# Design review of a nanobody against a DUF6908 protein

The target is a DUF6908 domain-containing protein from Chloroflexota.

Target sequence: MTKLFQETIEHLLKSCHLLDAFQAREDFHVRFDMPPYQPLVIERHGELISVAHYFEQNGDLIADPDVELHYPSWTPTAITQAYFGYRSKFIERDGKILVDTRFHREVSSFLALWARNIKAQGWAEKGQVRDDGRG

Starting nanobody, numbered sequentially rather than by an antibody scheme: QVQLQESGGGLVQPGGSLRLSCAASGFEDDVYNSSWVRQAPGEGREWVSSIDYDGEFKYYADSVKGRFTIARDNVKNTLYLLMDSLKSDDTAVYYCARFYFGFFNLGSWGQGTQVTVSS

Predicted complex (target, then binder):
């Protein structure tokens, strides 16, 4: 399930010669612009991957979606969506940290849809890298 | 510009079946995906099923897999949820949602249709 998403994001990064930089263990950030779509942002912070579309509403920056994944496994650990808000794979109950057993399948299904959309929309072919976030 | 309206809900006995419909009107020229979500009283919204923009890939929550079927009719611009073997836990307001990756999706759902499963 997440293999298609991983391959899609890595292909996008390779298309702009940023895959090697992304795979370094340092902080990484890239923004892709492709109007009329909102920016696609890919980040890495150590073992955390973030992939998101951002939009601005009344001066606030809102992600829809924003998925967090573990690097190098590409296992989803959290997601933010306009419909559902924030979800984490981990649940706190009575002072214990538990794993939401439905999280992985549900988020992996969503990521498969997103990967197909990224490919169909043509981000690897038409997306433009922007350093300062200006469109 | 796209307006969504759910229908087909009602009162049904456990083990029964319903077909929900979601009619869409307006212009469609982008890649979009559709979902059914539900909300029981006092609960958060729960994802039920999704279908991709061309109808080739369908996904279901574990709680409904094997009992529910999502489908789209591109001629009628209508989304369906076929619900079989209904259980009391399926009681909820069902919403259809259209979502586009790379666009703002707040407010992209209909008014909901009530499904009540009780004996």
């Amino acid at each position: 399930m997440t293999k298609l998403f991983q391959e899609t994001i890595e292909h996008l990064l390779k298309s702009c010669h940023l895959l090697d930089a992304f795979q370094a263990r340092e902080d990484f950030h890239v923004r892709f612009d492709m109007p009329p779509y909102q920016p696609l942002v890919i980040e890495r912070h150590g073992e955390l991957i973030s992939v998101a579309h951002y939009f601005e509403q009344n001066g606030d920056l809102i992600a829809d979606p924003d998925v967090e994944l573990h690097y190098p496994s590409w296992t989803p650990t959290a997601i933010t969506q306009a419909y559902f808000g924030y979800r984490s794979k981990f649940i706190e109950r009575d002072g214990k940290i538990l794993v939401d057993t439905r999280f992985h399948r549900e988020v992996s299904s969503f990521l498969a849809l997103w990967a197909r959309n990224i490919k169909a929309q043509g981000w690897a072919e038409k997306g433009q890298v922007r350093d300062d976030g200006r469109g | 510009q796209v307006q969504l309206q759910e229908s087909g809900g009602g009162l049904v006995q456990p083990g029964g079946s319903l077909r929900l419909s979601c009619a869409a009107s307006g212009f469609e020229d982008d890649v979009y995906n559709s979902s059914w979500v539900r909300q029981a009283p006092g609960e958060g919204r729960e994802w039920v099923s999704s279908i991709d923009y061309d109808g080739e890939f369908k996904y279901y929550a574990d709680s409904v897999k094997g009992r529910f079927t999502i489908a789209r009719d591109n001629v009628k611009n209508t989304l369906y949820l076929l619900m079989d073997s209904l259980k009391s836990d399926d009681t909820a307001v069902y919403y259809c949602a259209r979502f586009y990756f790379g666009f703002f999706n707040l407010g992209s759902w209909g008014q909901g249709t009530q499904v009540t499963v009780s004996s």

All structures and binding effects described here are computed, not measured.

## Trial 1: F57->Y and N105->D

In the starting binder, F57 of CDR2 rests against target R116, while N105 of CDR3 hydrogen-bonds to target D64 and, through backbone, to Y83. Relative to the start, the substitutions make the predicted interaction far weaker. The variant cannot be placed reliably. An aspartate near target D64 might be repelled, but neither change is tested alone. The start remains the working design.

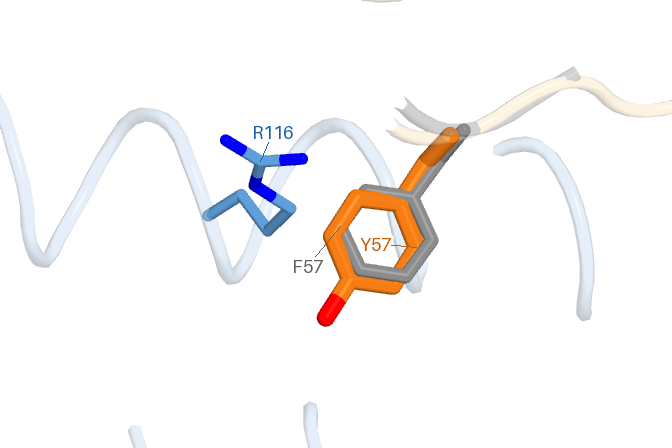
Binder F57->Y beside target R116, with the old side chain gray, the new one orange and the target blue. The close-ups each come from a single predicted structure, whose polar contacts are dashed; a bond that most other predictions lack is treated as absent in the text.

## Trial 2: F99->W and Y100->Q

In CDR3, binder F99 touches target L113, and Y100 has no lasting partner. Should the binder carry both substitutions, its affinity is predicted to rise. W99 keeps the contact, Q100 remains free of the target, and binder F57 now also reaches target S109 and L113. The larger indole may seat the binder better on this helix, although Q100 could contribute indirectly. Both substitutions enter the working design.

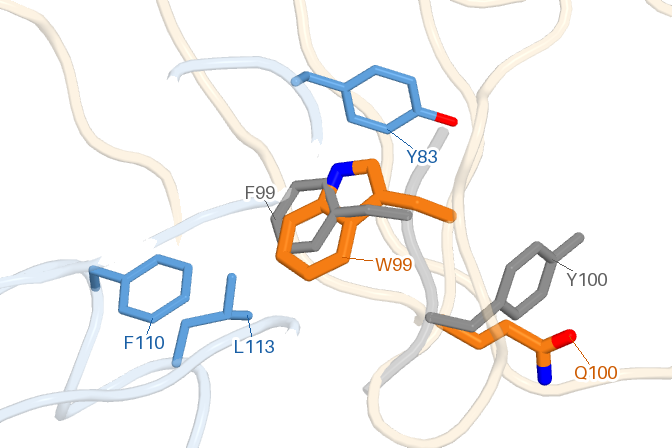
Binder F99->W and Y100->Q with target Y83, F110 and L113.

## Trial 3: E56->S and G102->E

Binder E56 in CDR2 grazes target R116, and G102 in CDR3 shares a backbone-to-backbone hydrogen bond with target Q38. Owing to these substitutions, the modelled complex weakens greatly, and they are dropped. No dependable binding geometry emerges. Glycine may allow a close approach or a backbone shape that glutamate cannot match, though removing an acid near R116 could also matter.

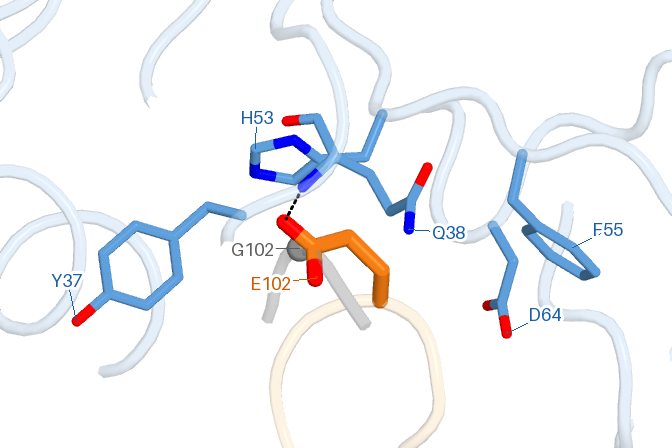
Binder G102->E with target Y37, Q38, H53, F55 and D64.

## Trial 4: D54->T and F57->H

Binder D54 in CDR2 forms a salt bridge with target R116, while F57 covers target S109, A112, L113 and R116. In silico, the pair should lower affinity, so the working design stands. T54 has no stable contact, and H57 meets only R116, with a hydrogen bond. Binder D52 also loses its salt bridge to R116, and Y59 leaves target F110. The new bond probably cannot repay the lost charge pairing and nonpolar coverage.

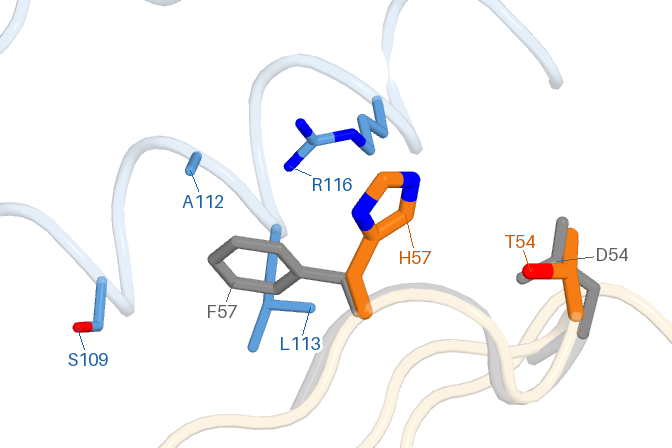
Binder F57->H and D54->T with target S109, A112, L113 and R116.

## Trial 5: F103->I and G107->M

In CDR3, binder F103 lies against the target loop at P36 and Y37, and G107 makes no consistent contact. Relative to the working design, the substitutions make the predicted interaction neither appreciably stronger nor weaker, and they are not kept. I103 retains only Y37, M107 reaches target Y83, and binder F104 loses target I62. The gain may offset the losses, or these contacts may count for little.

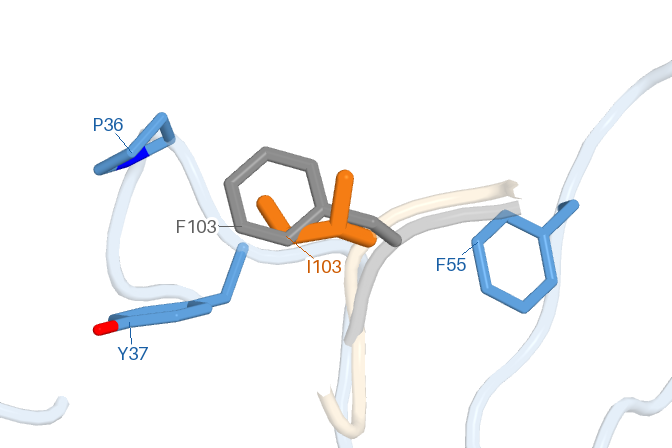
Binder F103->I with target P36, Y37 and F55.

## Trial 6: D52->F and G107->L

Binder D52 in CDR2 pairs with the charge of target R116, whereas G107 has no regular partner. With both substitutions, affinity is expected to fall steeply, and neither is retained. The binder's position becomes uncertain. Phenylalanine cannot form the salt bridge and may crowd the helix, but a cost from L107 cannot be excluded.

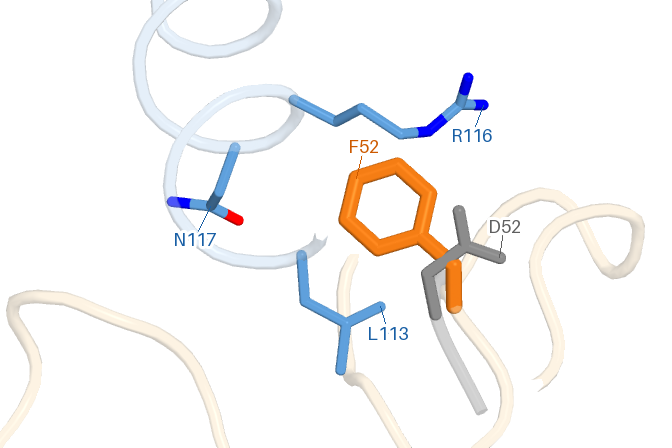
Binder D52->F with target L113, R116 and N117.

## Trial 7: N33->Q and N105->L

Binder N33 in CDR1 touches target L113 and hydrogen-bonds to N117, while binder N105 now only brushes target D64. The pair weakens the computed complex sharply and is set aside. Q33 keeps L113 but loses the hydrogen bond, and L105 merely skims target Y83. Binder Y53 also loses target A120, and F57 loses target S109 and A112. The longer amide may fit poorly against N117 and disturb CDR2, although its effect is not separable from that of L105.

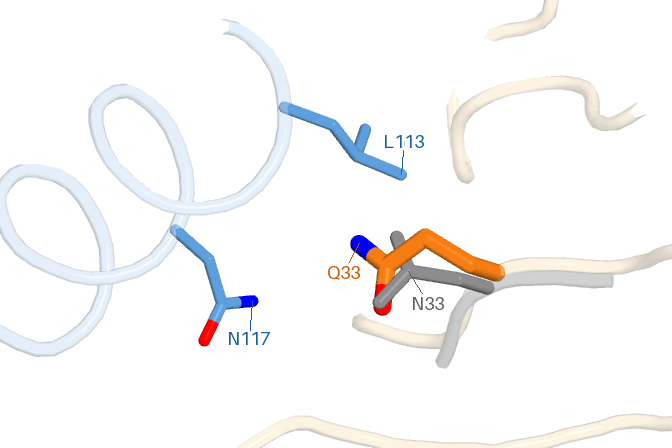
Binder N33->Q with target L113 and N117.

## Trial 8: D52->E and F104->Y

Binder D52 bridges to target R116, and F104 in CDR3 sits against target F55, Q57 and I62. In silico, these substitutions should reduce affinity, so they go no further. E52 preserves the bridge and adds target L113, but binder D54 loses its own bridge, and Y104 holds only F55. A salt bridge also appears between binder E46 and target R102. The longer acid may upset the arrangement around R116, and the added hydroxyl may suit the largely nonpolar F55 patch poorly.

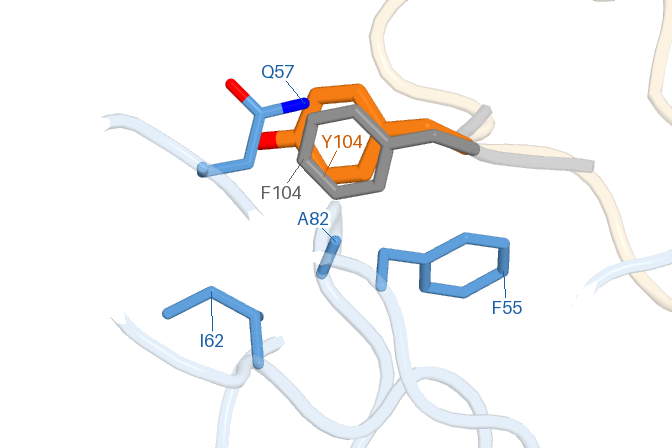
Binder F104->Y with target F55, Q57, I62 and A82.

## Trial 9: N33->E and W99->A

Binder N33 and W99 both contact target L113, and N33 also bonds to target N117. Relative to the working design, the substitutions make the predicted interaction much weaker, and they are discarded. There is no trustworthy structure from which to read contacts. Plausibly, alanine uncovers the leucine while glutamate brings an unpaired charge beside it.

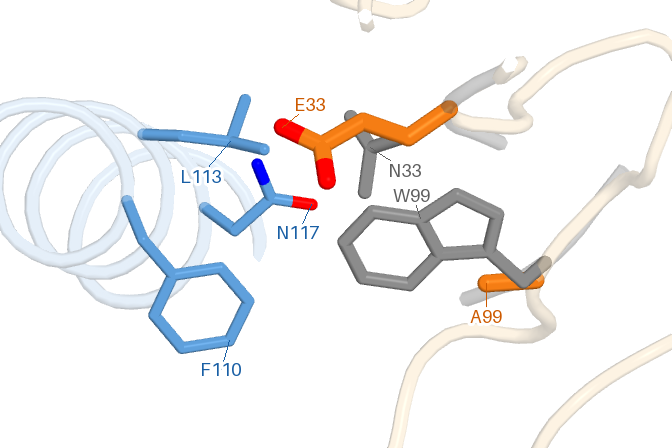
Binder N33->E and W99->A, laid onto the earlier design's pose, with target F110, L113 and N117.

## Trial 10: F57->H and Y59->W

Binder F57 spans target S109, A112, L113 and R116, and its CDR2 neighbour Y59 meets target S109, F110 and L113. Should the binder carry this pair, its predicted affinity drops heavily, so the working design is unchanged. H57 again holds only R116, with a hydrogen bond, and W59 only L113. The binder shifts, and its framework residues V37 and W47 leave target F84. The original rings probably help set the orientation of the whole domain.

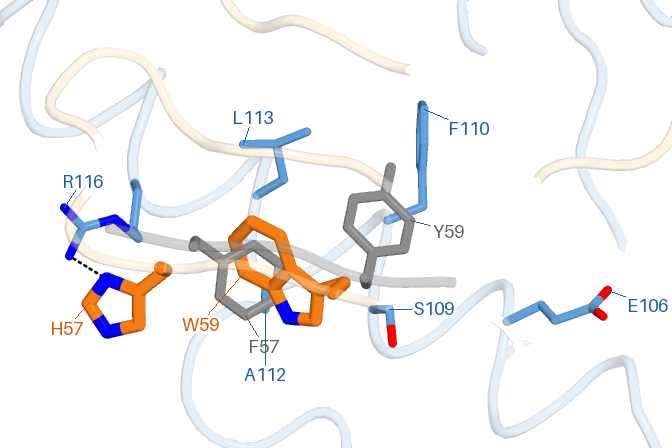
Binder F57->H and Y59->W with target E106, S109, F110, A112, L113 and R116.

## Trial 11: W99->I and L106->V

In CDR3, binder W99 leans on target L113, and L106 makes glancing contact with target Y83. Owing to the substitutions, the modelled complex weakens severely, and neither is adopted. The variant has no well-defined placement. Both new residues are smaller and beta-branched, which could reshape the loop or leave L113 poorly covered.

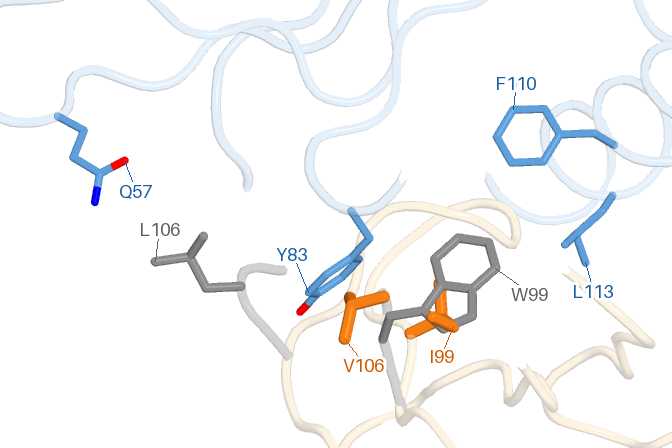
Binder L106->V and W99->I, laid onto the earlier design's pose, with target Q57, Y83, F110 and L113.

## Trial 12: F57->M and Y59->H

Together, binder F57 and Y59 cover the target helix from S109 to R116. In silico, these replacements should lower affinity greatly, and they are not carried forward. M57 keeps target A112 and R116, and H59 only S109, so neither reaches L113. Binder Q100 gains a hydrogen bond to target Q121, which apparently cannot make up for the thinner hydrophobic packing.

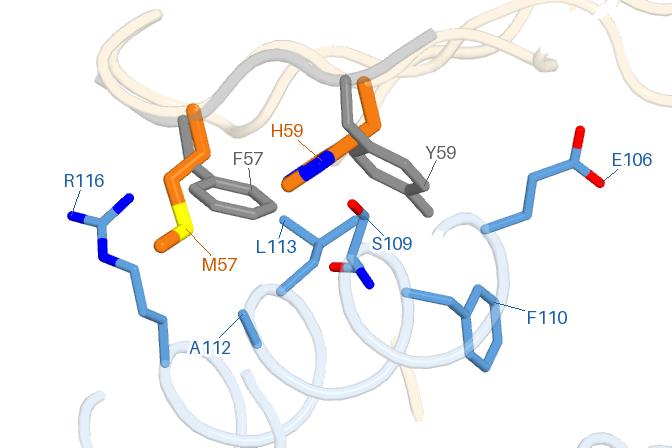
Binder F57->M and Y59->H with target E106, S109, F110, A112, L113 and R116.

## Trial 13: Y53->W and F103->M

Binder Y53 in CDR2 currently touches target A120, and F103 touches target P36 and Y37. Relative to the working design, the substitutions make the predicted interaction stronger. W53 extends across target R116, N117 and A120, while M103 keeps only Y37 and binder F104 loses target I62. Broader coverage of the helix by the indole is a likely explanation, though it is not isolated. Both substitutions join the working design.

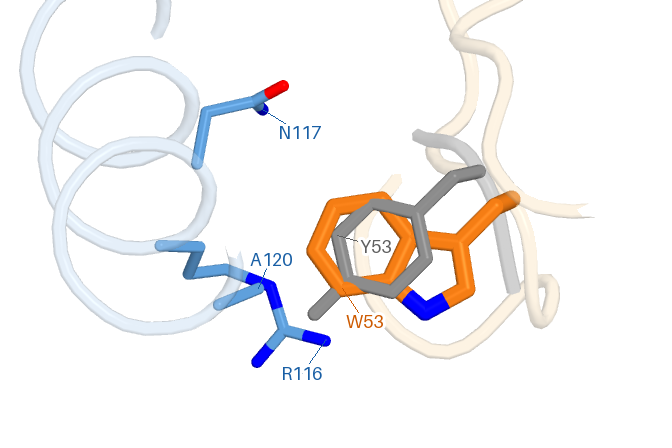
Binder Y53->W with target R116, N117 and A120.

## Trial 14: F57->Y and N105->D

This pair returns in a new setting, where binder F57 contacts target S109, A112, L113 and R116, and N105 has no persistent partner. With both substitutions, affinity is predicted to fall sharply, and they are dropped. Y57 keeps only R116, D105 makes no stable contact, binder W53 loses target N117, and Y59 loses target F110. The hold on the helix seems to loosen, but the contacts do not reveal which substitution is responsible.

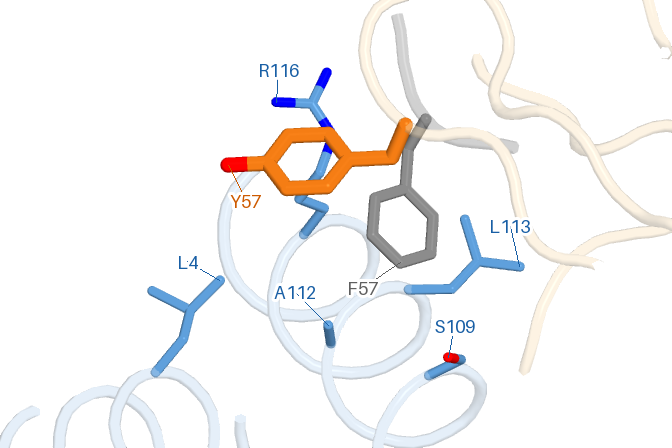
Binder F57->Y with target L4, S109, A112, L113 and R116.

## Trial 15: F57->Y and F104->P

Binder F57 starts from the same helix contacts, and F104 rests on target F55. Owing to this pair, the computed complex weakens, and the working design stands. Y57 again retains only target R116. P104 touches target Q38 and F55, and binder E56 gains a salt bridge to R116. Reduced helix coverage, or proline's constraint on CDR3, may outweigh those additions.

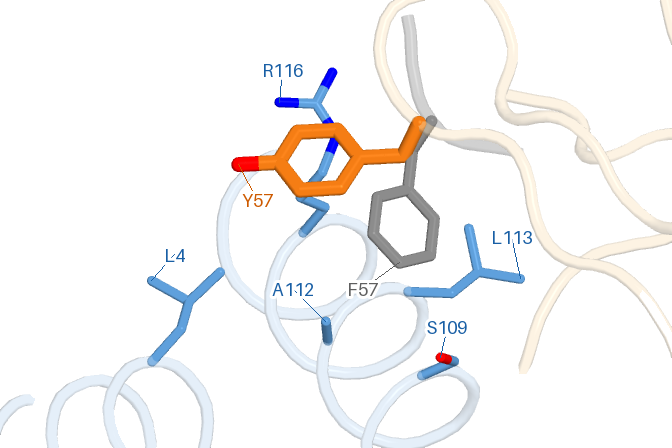
Binder F57->Y among target L4, S109, A112, L113 and R116.

## Trial 16: V31->N and F57->Y

Binder V31 in CDR1 has no sustained contact, while F57 lies across target S109, A112, L113 and R116. In silico, the substitutions should leave affinity about the same, and they are not adopted. N31 stays unengaged, and Y57 preserves all those contacts and adds a hydrogen bond to the S109 backbone. Tyrosine can therefore apparently fit here, which suggests that N105->D and F104->P contribute to the earlier losses.

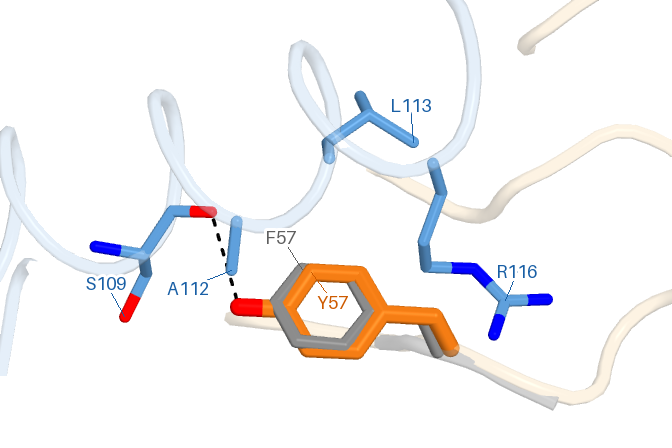
Binder F57->Y with target S109, A112, L113 and R116.

## The final design

The best design comes from trial 13 and carries Y53->W, F99->W, Y100->Q and F103->M. It is predicted to bind far better than the start, and its interface is modelled with confidence.

Final sequence: QVQLQESGGGLVQPGGSLRLSCAASGFEDDVYNSSWVRQAPGEGREWVSSIDWDGEFKYYADSVKGRFTIARDNVKNTLYLLMDSLKSDDTAVYYCARWQFGMFNLGSWGQGTQVTVSS

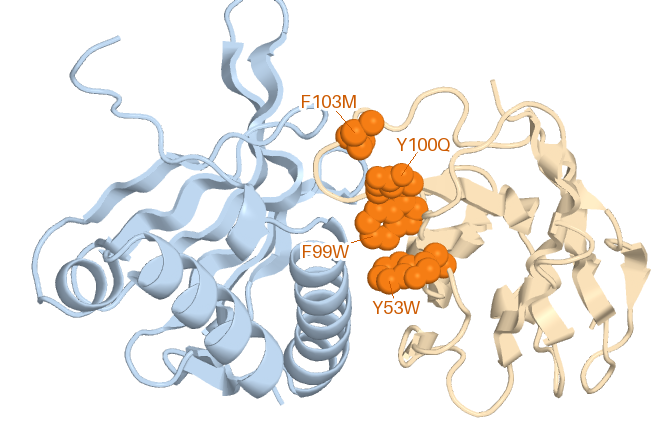
The whole final complex, with the target pale blue, the binder pale orange and the side chains that differ from the start as orange spheres.

## What this target wants from a binder

The predictions favor aromatic coverage of the target helix from S109 to A120, supplied by binder W53, F57, Y59 and W99 along with the untested F101. They also favor short polar side chains beside those rings: binder D52 and D54 for target R116, and binder N33 for target N117.

Away from the helix, the favored design keeps binder G102 against the backbone of target Q38 and F104 against target F55. Framework V37, W47 and W109, never varied, cover target F84 and Y83. Binder position 103 appears to accept several hydrophobic side chains.

Because the substitutions come in pairs, the cautions are inferences. The predictions disfavor binders with smaller aliphatic residues at 99, histidine or methionine at 57, histidine or tryptophan at 59, larger side chains at 33 or 52, or threonine at 54. The same goes for glutamate at 102, tyrosine or proline at 104, and aspartate or leucine at 105. In these models, a new hydrogen bond or salt bridge does not compensate for lost packing along the helix.